# Editing a minibinder against a Streptomyces DUF1828 protein

The starting design was a helical, 91-residue minibinder that lay across the strands and adjoining loops of its target, a DUF1828 domain-containing protein from Streptomyces. All structures and binding outcomes here were computed, not measured.

Target sequence: MPQQAGPASEGRASDADWEAPYYRVRAAGFQVLFLVEPDEAIEEVCNVDAEVHLADGSRWSSTIFTLAEVDRLMRSWEASGEAVSGQCFFCADGLIVRNPGIGSMVRVIAALVASGELDGVFRRIADPE

Starting binder: MKAIREVLKAARNGKTKEFIDLLAEFLNEPDIEVEPSLARMFVAYLEKMKARLSDEQRKKVISLLERGIEKSDEEFKKYLKAAYRKYLEKR

Binder helix 3 ran from target Y22 across D49 and E51 to F90. Helix 1 lay beside target P21 and N47, helix 2 touched E82, and helix 5 reached D127 and P128. Each design was compared with the reference, the best design up to that point. Edited positions always belong to the binder.

## 1. R5K

R5, in helix 1, hydrogen-bonded to the backbone of target P21 and V36. Lysine was predicted to be tolerated, with no clear gain, and was not kept. It packed on target L35 and formed a salt bridge with E37, apparently an even trade.

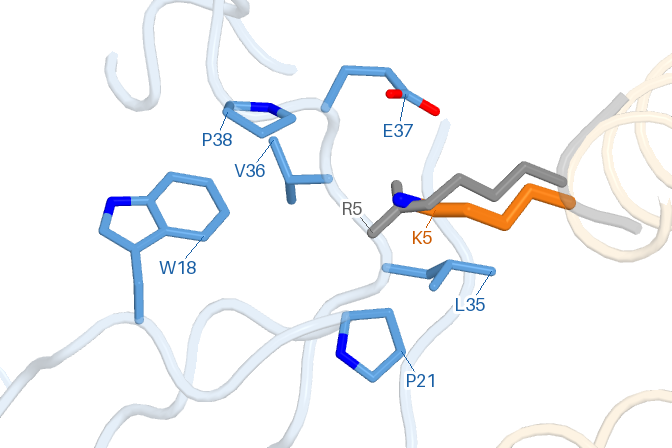
R5K near target P21, L35, V36 and E37, with the old side chain gray, the new one orange and target residues blue. These views use one predicted model apiece and draw its polar contacts as dashes; only those that persist from model to model count as bonds in the text.

## 2. R12M

R12, in helix 1, hydrogen-bonded to target N47, packed on N47 and T63, and formed a salt bridge with D49. The methionine design underperformed in silico. M12 still touched N47 but lost D49 and T63, suggesting that a neutral chain could not replace arginine beside this carboxylate.

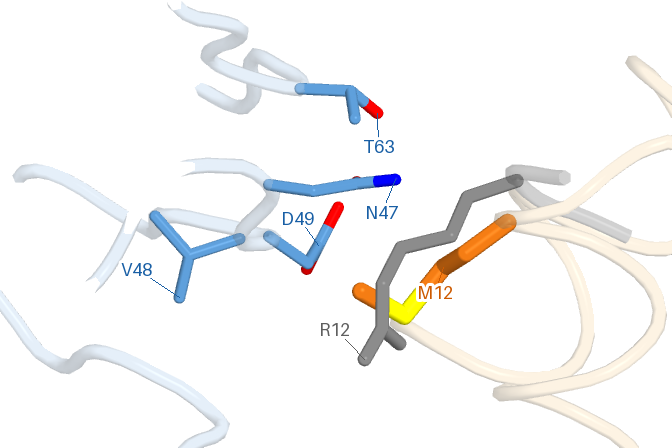
R12M with target N47, D49 and T63.

## 3. A3I and T16S

A3, in helix 1, had no persistent target contact, while T16, in helix 2, packed on and hydrogen-bonded to target E82. Predicted affinity was essentially unchanged, and the reference stood. I3 also made no lasting contact, and S16 kept only the backbone hydrogen bond, so threonine's additional contacts seemed dispensable.

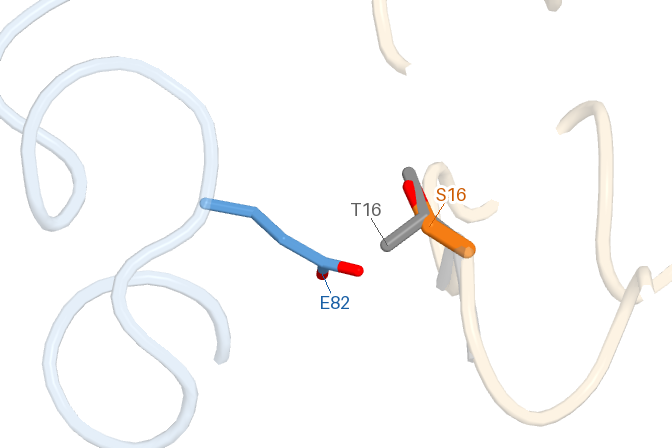
T16S with target E82.

## 4. R40K

R40, in helix 3, formed salt bridges with target E51 and D127 and packed on I125 and the like-charged R59. Lysine was predicted to be damaging. K40 held no stable contact, and binder S37 and L38 lost hydrogen bonds. Positive charge alone seemed insufficient, perhaps because spanning both carboxylates requires arginine's broad guanidinium group.

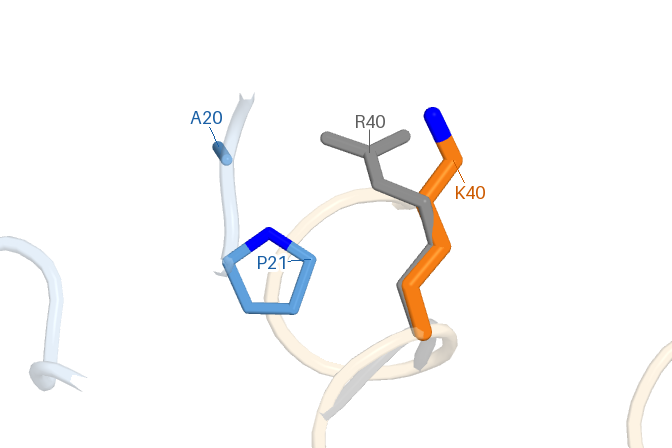
R40K, with the old binder laid onto the new pose and target A20 and P21 drawn.

## 5. R12Y and R52Y

R12 engaged target N47, D49 and T63, while R52, in helix 3, packed on target F90 and hydrogen-bonded to its backbone. This design was far inferior by the score. It could not be placed reliably on the target. Losing the D49 salt bridge plausibly contributed, but the edits were not separated.

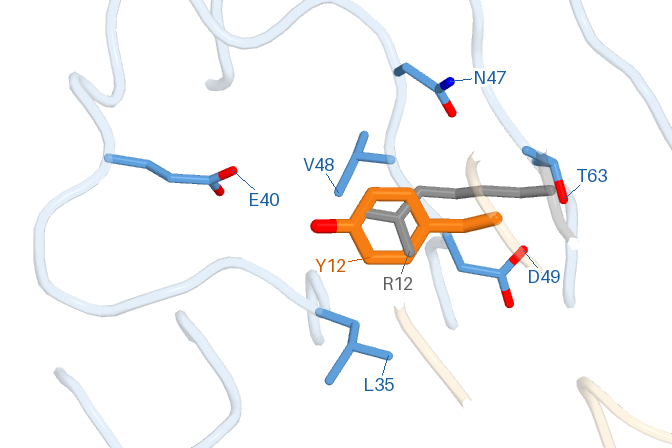
R12Y with target N47, D49 and T63.

## 6. L8V and R12H

L8, in helix 1, grazed target L35 and D49, the salt-bridge partner of binder R12. Predicted affinity was much lower, and the binding position was uncertain. Histidine, shorter than arginine and mostly neutral, probably served D49 poorly, although valine may also have cost something.

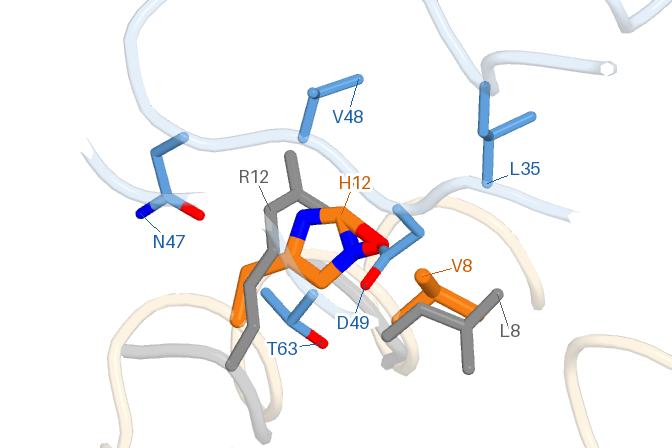
R12H and L8V with target L35, N47, D49 and T63.

## 7. K15H and S37T

K15, in a loop, only brushed target E82. S37, in helix 3, packed on target Y22 and hydrogen-bonded to E51. The pair was predicted to be advantageous and became the reference. H15 lightly touched target S76, W77 and E82, while T37 packed on Y22, L33 and E51 without the hydrogen bond. Threonine's extra methyl may have filled space beside L33, though neither edit was tested alone.

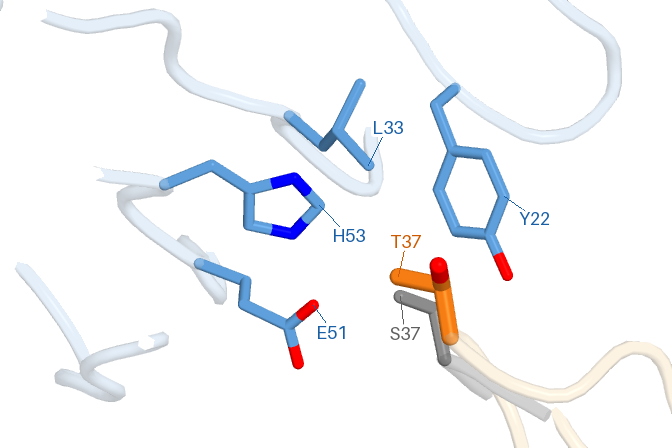
S37T with target Y22, L33 and E51.

## 8. T37D and K48R

T37 rested on target Y22, L33 and E51. K48, in helix 3, hydrogen-bonded to target T63 and the A92 backbone and packed on A92 and D93. The design underperformed badly in silico. D37 lost L33 and sat near the negative E51. R48 gained target S61 and a salt bridge with D93 but approached the positive R123. Either repulsion could have contributed.

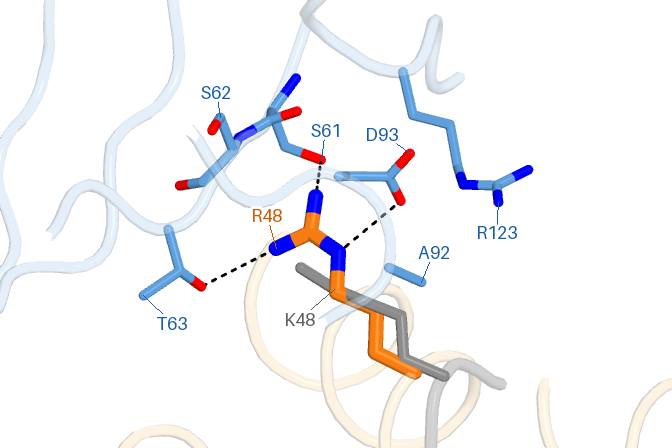
K48R with target S61, T63, D93 and R123.

## 9. M1L and L38F

The N-terminal M1 packed on target P21. L38, in helix 3, packed on target L35, and its backbone hydrogen-bonded to Y22. Predicted affinity was lower. L1 lost contact, and F38 packed on P21 and L35 without that hydrogen bond. Binder M41 also left Y22, so the ring may have shifted the helix.

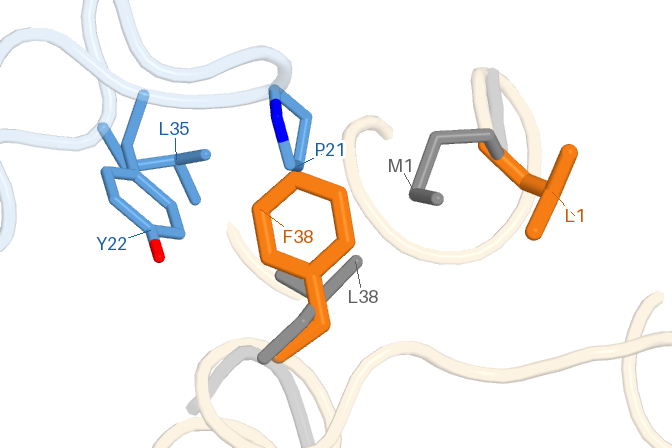
L38F and M1L with target P21, Y22 and L35.

## 10. M1Y and Y79E

M1 lay on target P21, while Y79, in helix 5, hydrogen-bonded to target D127 and packed on D127 and P128. Together the edits were predicted to be severely damaging. Neither new residue held the target, and binder R40 lost its D127 salt bridge. Glutamate probably suited this acidic loop poorly, although M1Y may share responsibility.

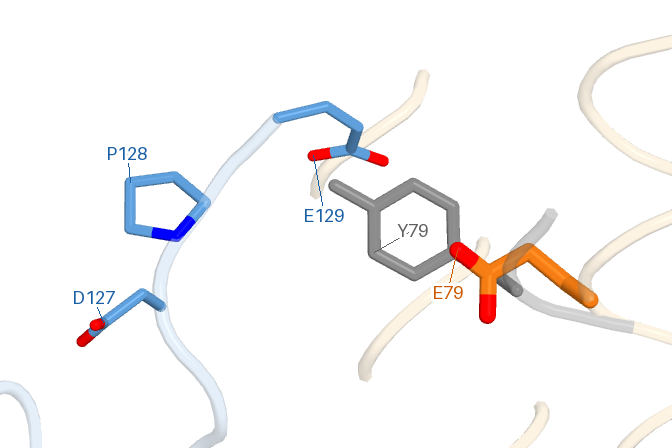
Y79E with target D127, P128 and E129.

## 11. A44L and R52Y

A44, in helix 3, made only glancing contact with target S61 and R123, and R52 lay on target F90. The result was inferior by the score. L44 packed on target R123 and I125, while Y52 kept its F90 contacts and added W77. The added packing did not explain the loss, although binder K86 now sat near the like-charged R123.

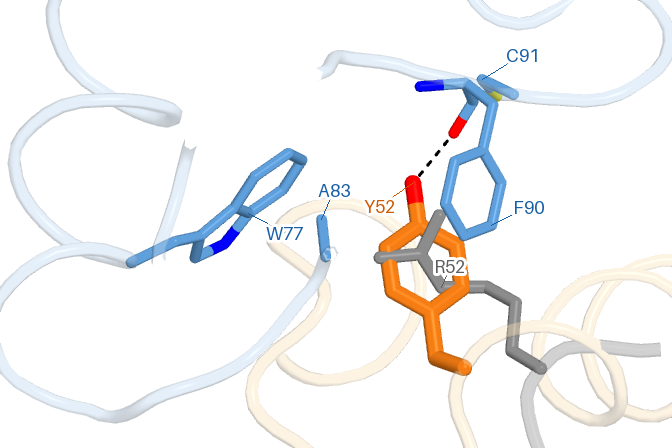
R52Y with target W77 and F90.

## 12. A44E

The small A44, close to target S61 and R123, was next edited alone. Glutamate underperformed in silico. E44 formed a salt bridge with R123, but binder R40 lost target D127 and binder T37 lost L33. A larger side chain here may displace more useful contacts, which would also fit the A44L result.

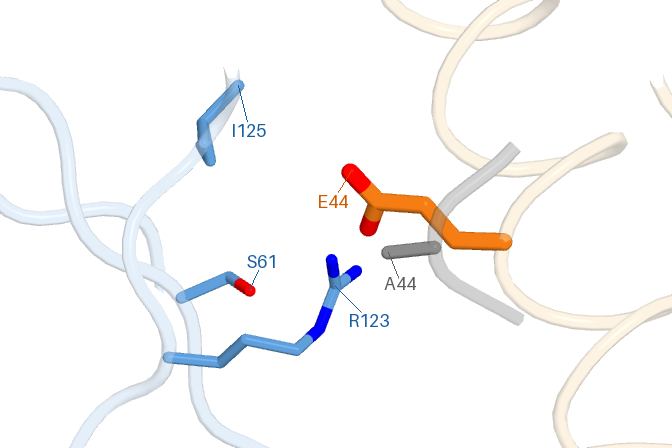
A44E with target S61, R123 and I125.

## 13. R5L and E6K

In the reference, R5 hydrogen-bonded to the backbone of target P21 and V36, packed on L35 and paired with E37. Neighboring E6 sat near that same negative E37. Predicted affinity was higher, and both edits were carried forward. L5 packed on P21 and L35, K6 made no lasting contact, and binder K9 took up a salt bridge with E37. Relief of repulsion was a plausible cause, but was not isolated.

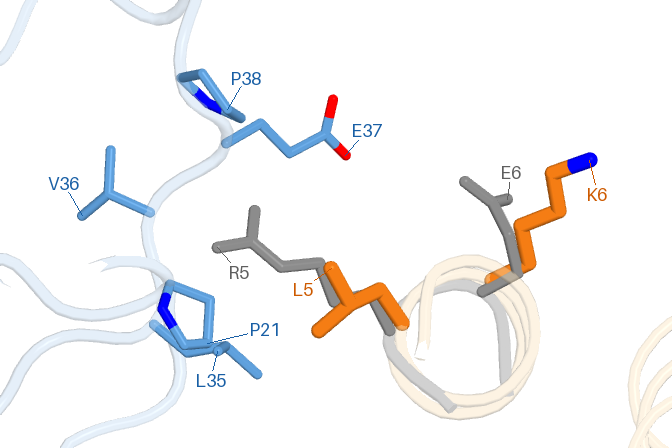
R5L and E6K with target P21, L35 and E37.

## 14. N13H and R40L

N13, in helix 1, hydrogen-bonded to target N47, packed on L73 and made a backbone hydrogen bond to W77. R40 bridged target E51 and D127. The design was greatly inferior by the score and had no dependable binding geometry. Leucine cannot form those salt bridges, a likely cost given R40K, though histidine's share remained unknown.

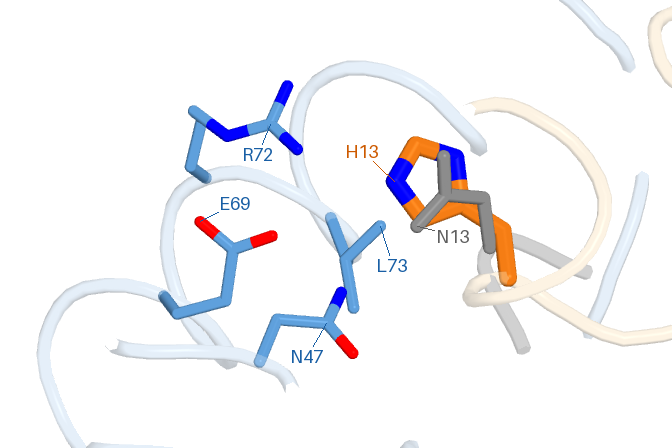
N13H with target N47, R72 and L73.

## 15. Y45H

Y45, in helix 3, packed on and hydrogen-bonded to target D49 and T63. Histidine outperformed it in silico, giving a new reference. H45 kept the D49 contacts and released T63, while binder R12 gained packing on target V48 and D49. The smaller ring may have let R12 settle closer.

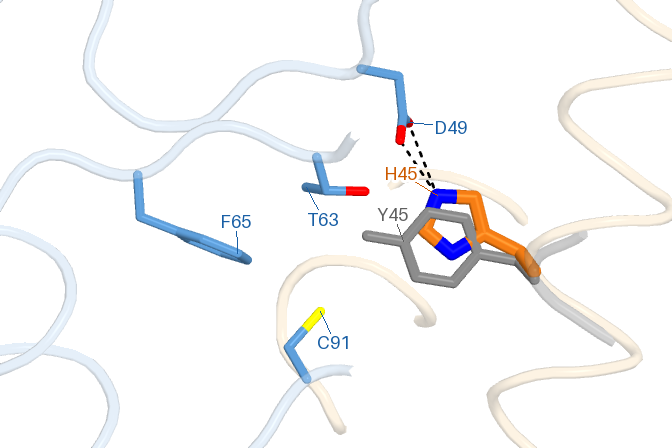
Y45H with target D49, T63 and F65.

## 16. R12E and T37L

R12 now contacted target N47, V48, D49 and T63, and T37 packed on target Y22 and L33. Predicted affinity was far lower. E12 placed a negative charge beside D49, and binder K9 lost its salt bridge with target E37. L37 kept its predecessor's packing and added E51, making the charge reversal the likelier cause.

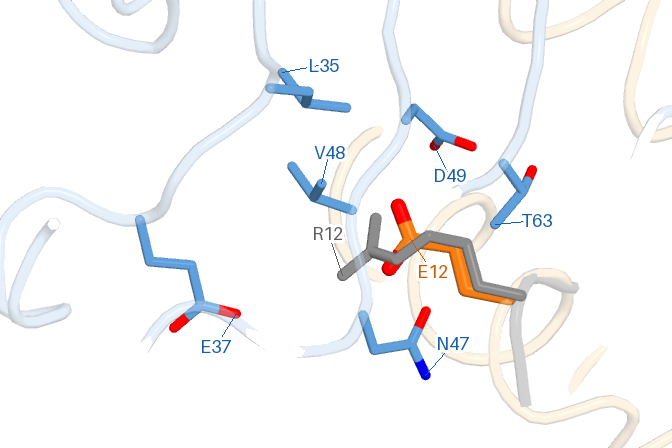
R12E with target N47, D49 and T63.

## 17. N13M

N13 still touched target N47, L73 and W77. Methionine was level with it by the score and was not adopted. M13 kept the L73 packing and the backbone hydrogen bond to W77, suggesting that the lost N47 bond was dispensable.

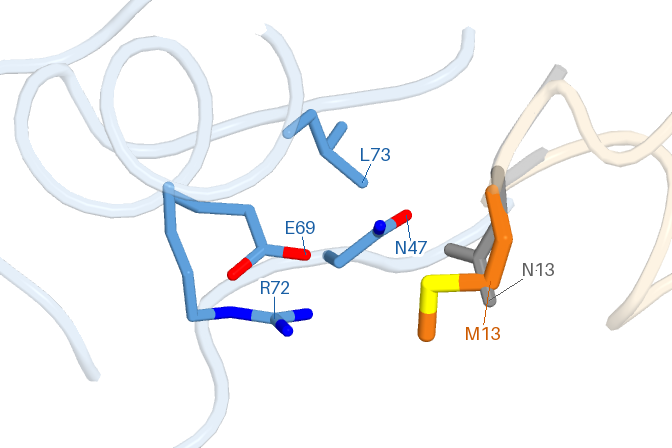
N13M with target N47, R72 and L73.

## 18. L5A and T37V

L5 packed on target P21 and L35, and T37 on target Y22 and L33. The pair was predicted to be tolerated but did not displace the reference. A5 lost contact, though binder L38 gained packing on P21 and Y22. V37 kept threonine's contacts, suggesting that shape mattered more than the hydroxyl.

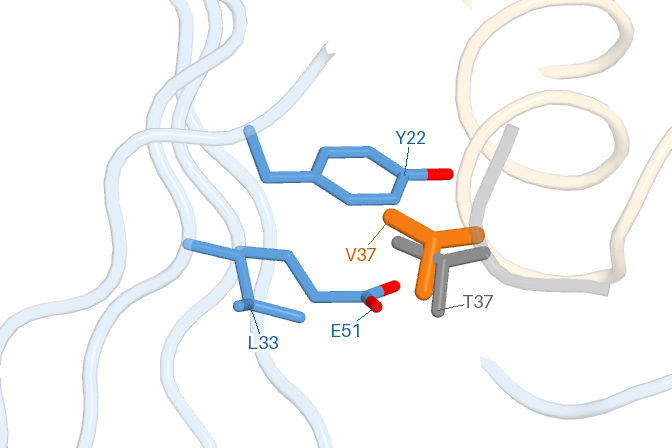
T37V with target Y22, L33 and E51.

## What the target favored

Design 15 was the best overall, carrying R5L, E6K, K15H, S37T and Y45H. Its interface was modelled with confidence, and its predicted affinity was far higher than that of the starting design.

Final binder: MKAILKVLKAARNGHTKEFIDLLAEFLNEPDIEVEPTLARMFVAHLEKMKARLSDEQRKKVISLLERGIEKSDEEFKKYLKAAYRKYLEKR

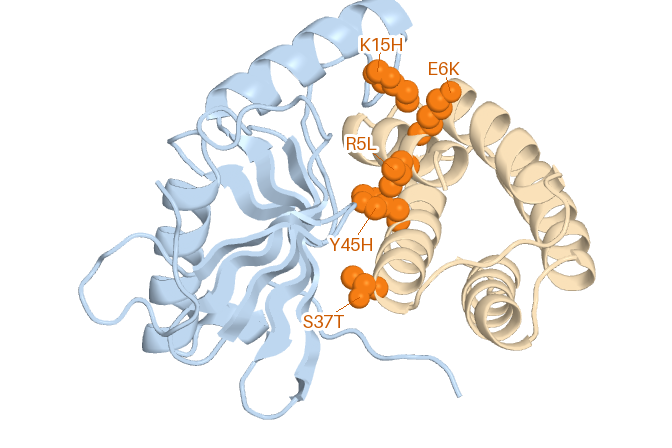
The final complex, with the target pale blue, the binder pale orange and side chains that differ from the start as orange spheres.

The predictions favored arginine at binder position 12, against target D49, and at 40, between target E51 and D127. Every design replacing either fared worse. They also favored histidine over tyrosine at 45, beside D49, and were consistent with a small branched residue at 37 and leucine at 38 on the target patch formed by Y22, L33 and L35. Binder M41 packed there too but was never varied.

Evidence from paired edits supported keeping binder K48 near target D93, R52 on F90 and Y79 on D127 and P128. Positions 5, 13 and 16 appeared more permissive. The predictions argued against enlarging binder A44 and against acidic side chains facing target E37, D49, E51 or D127.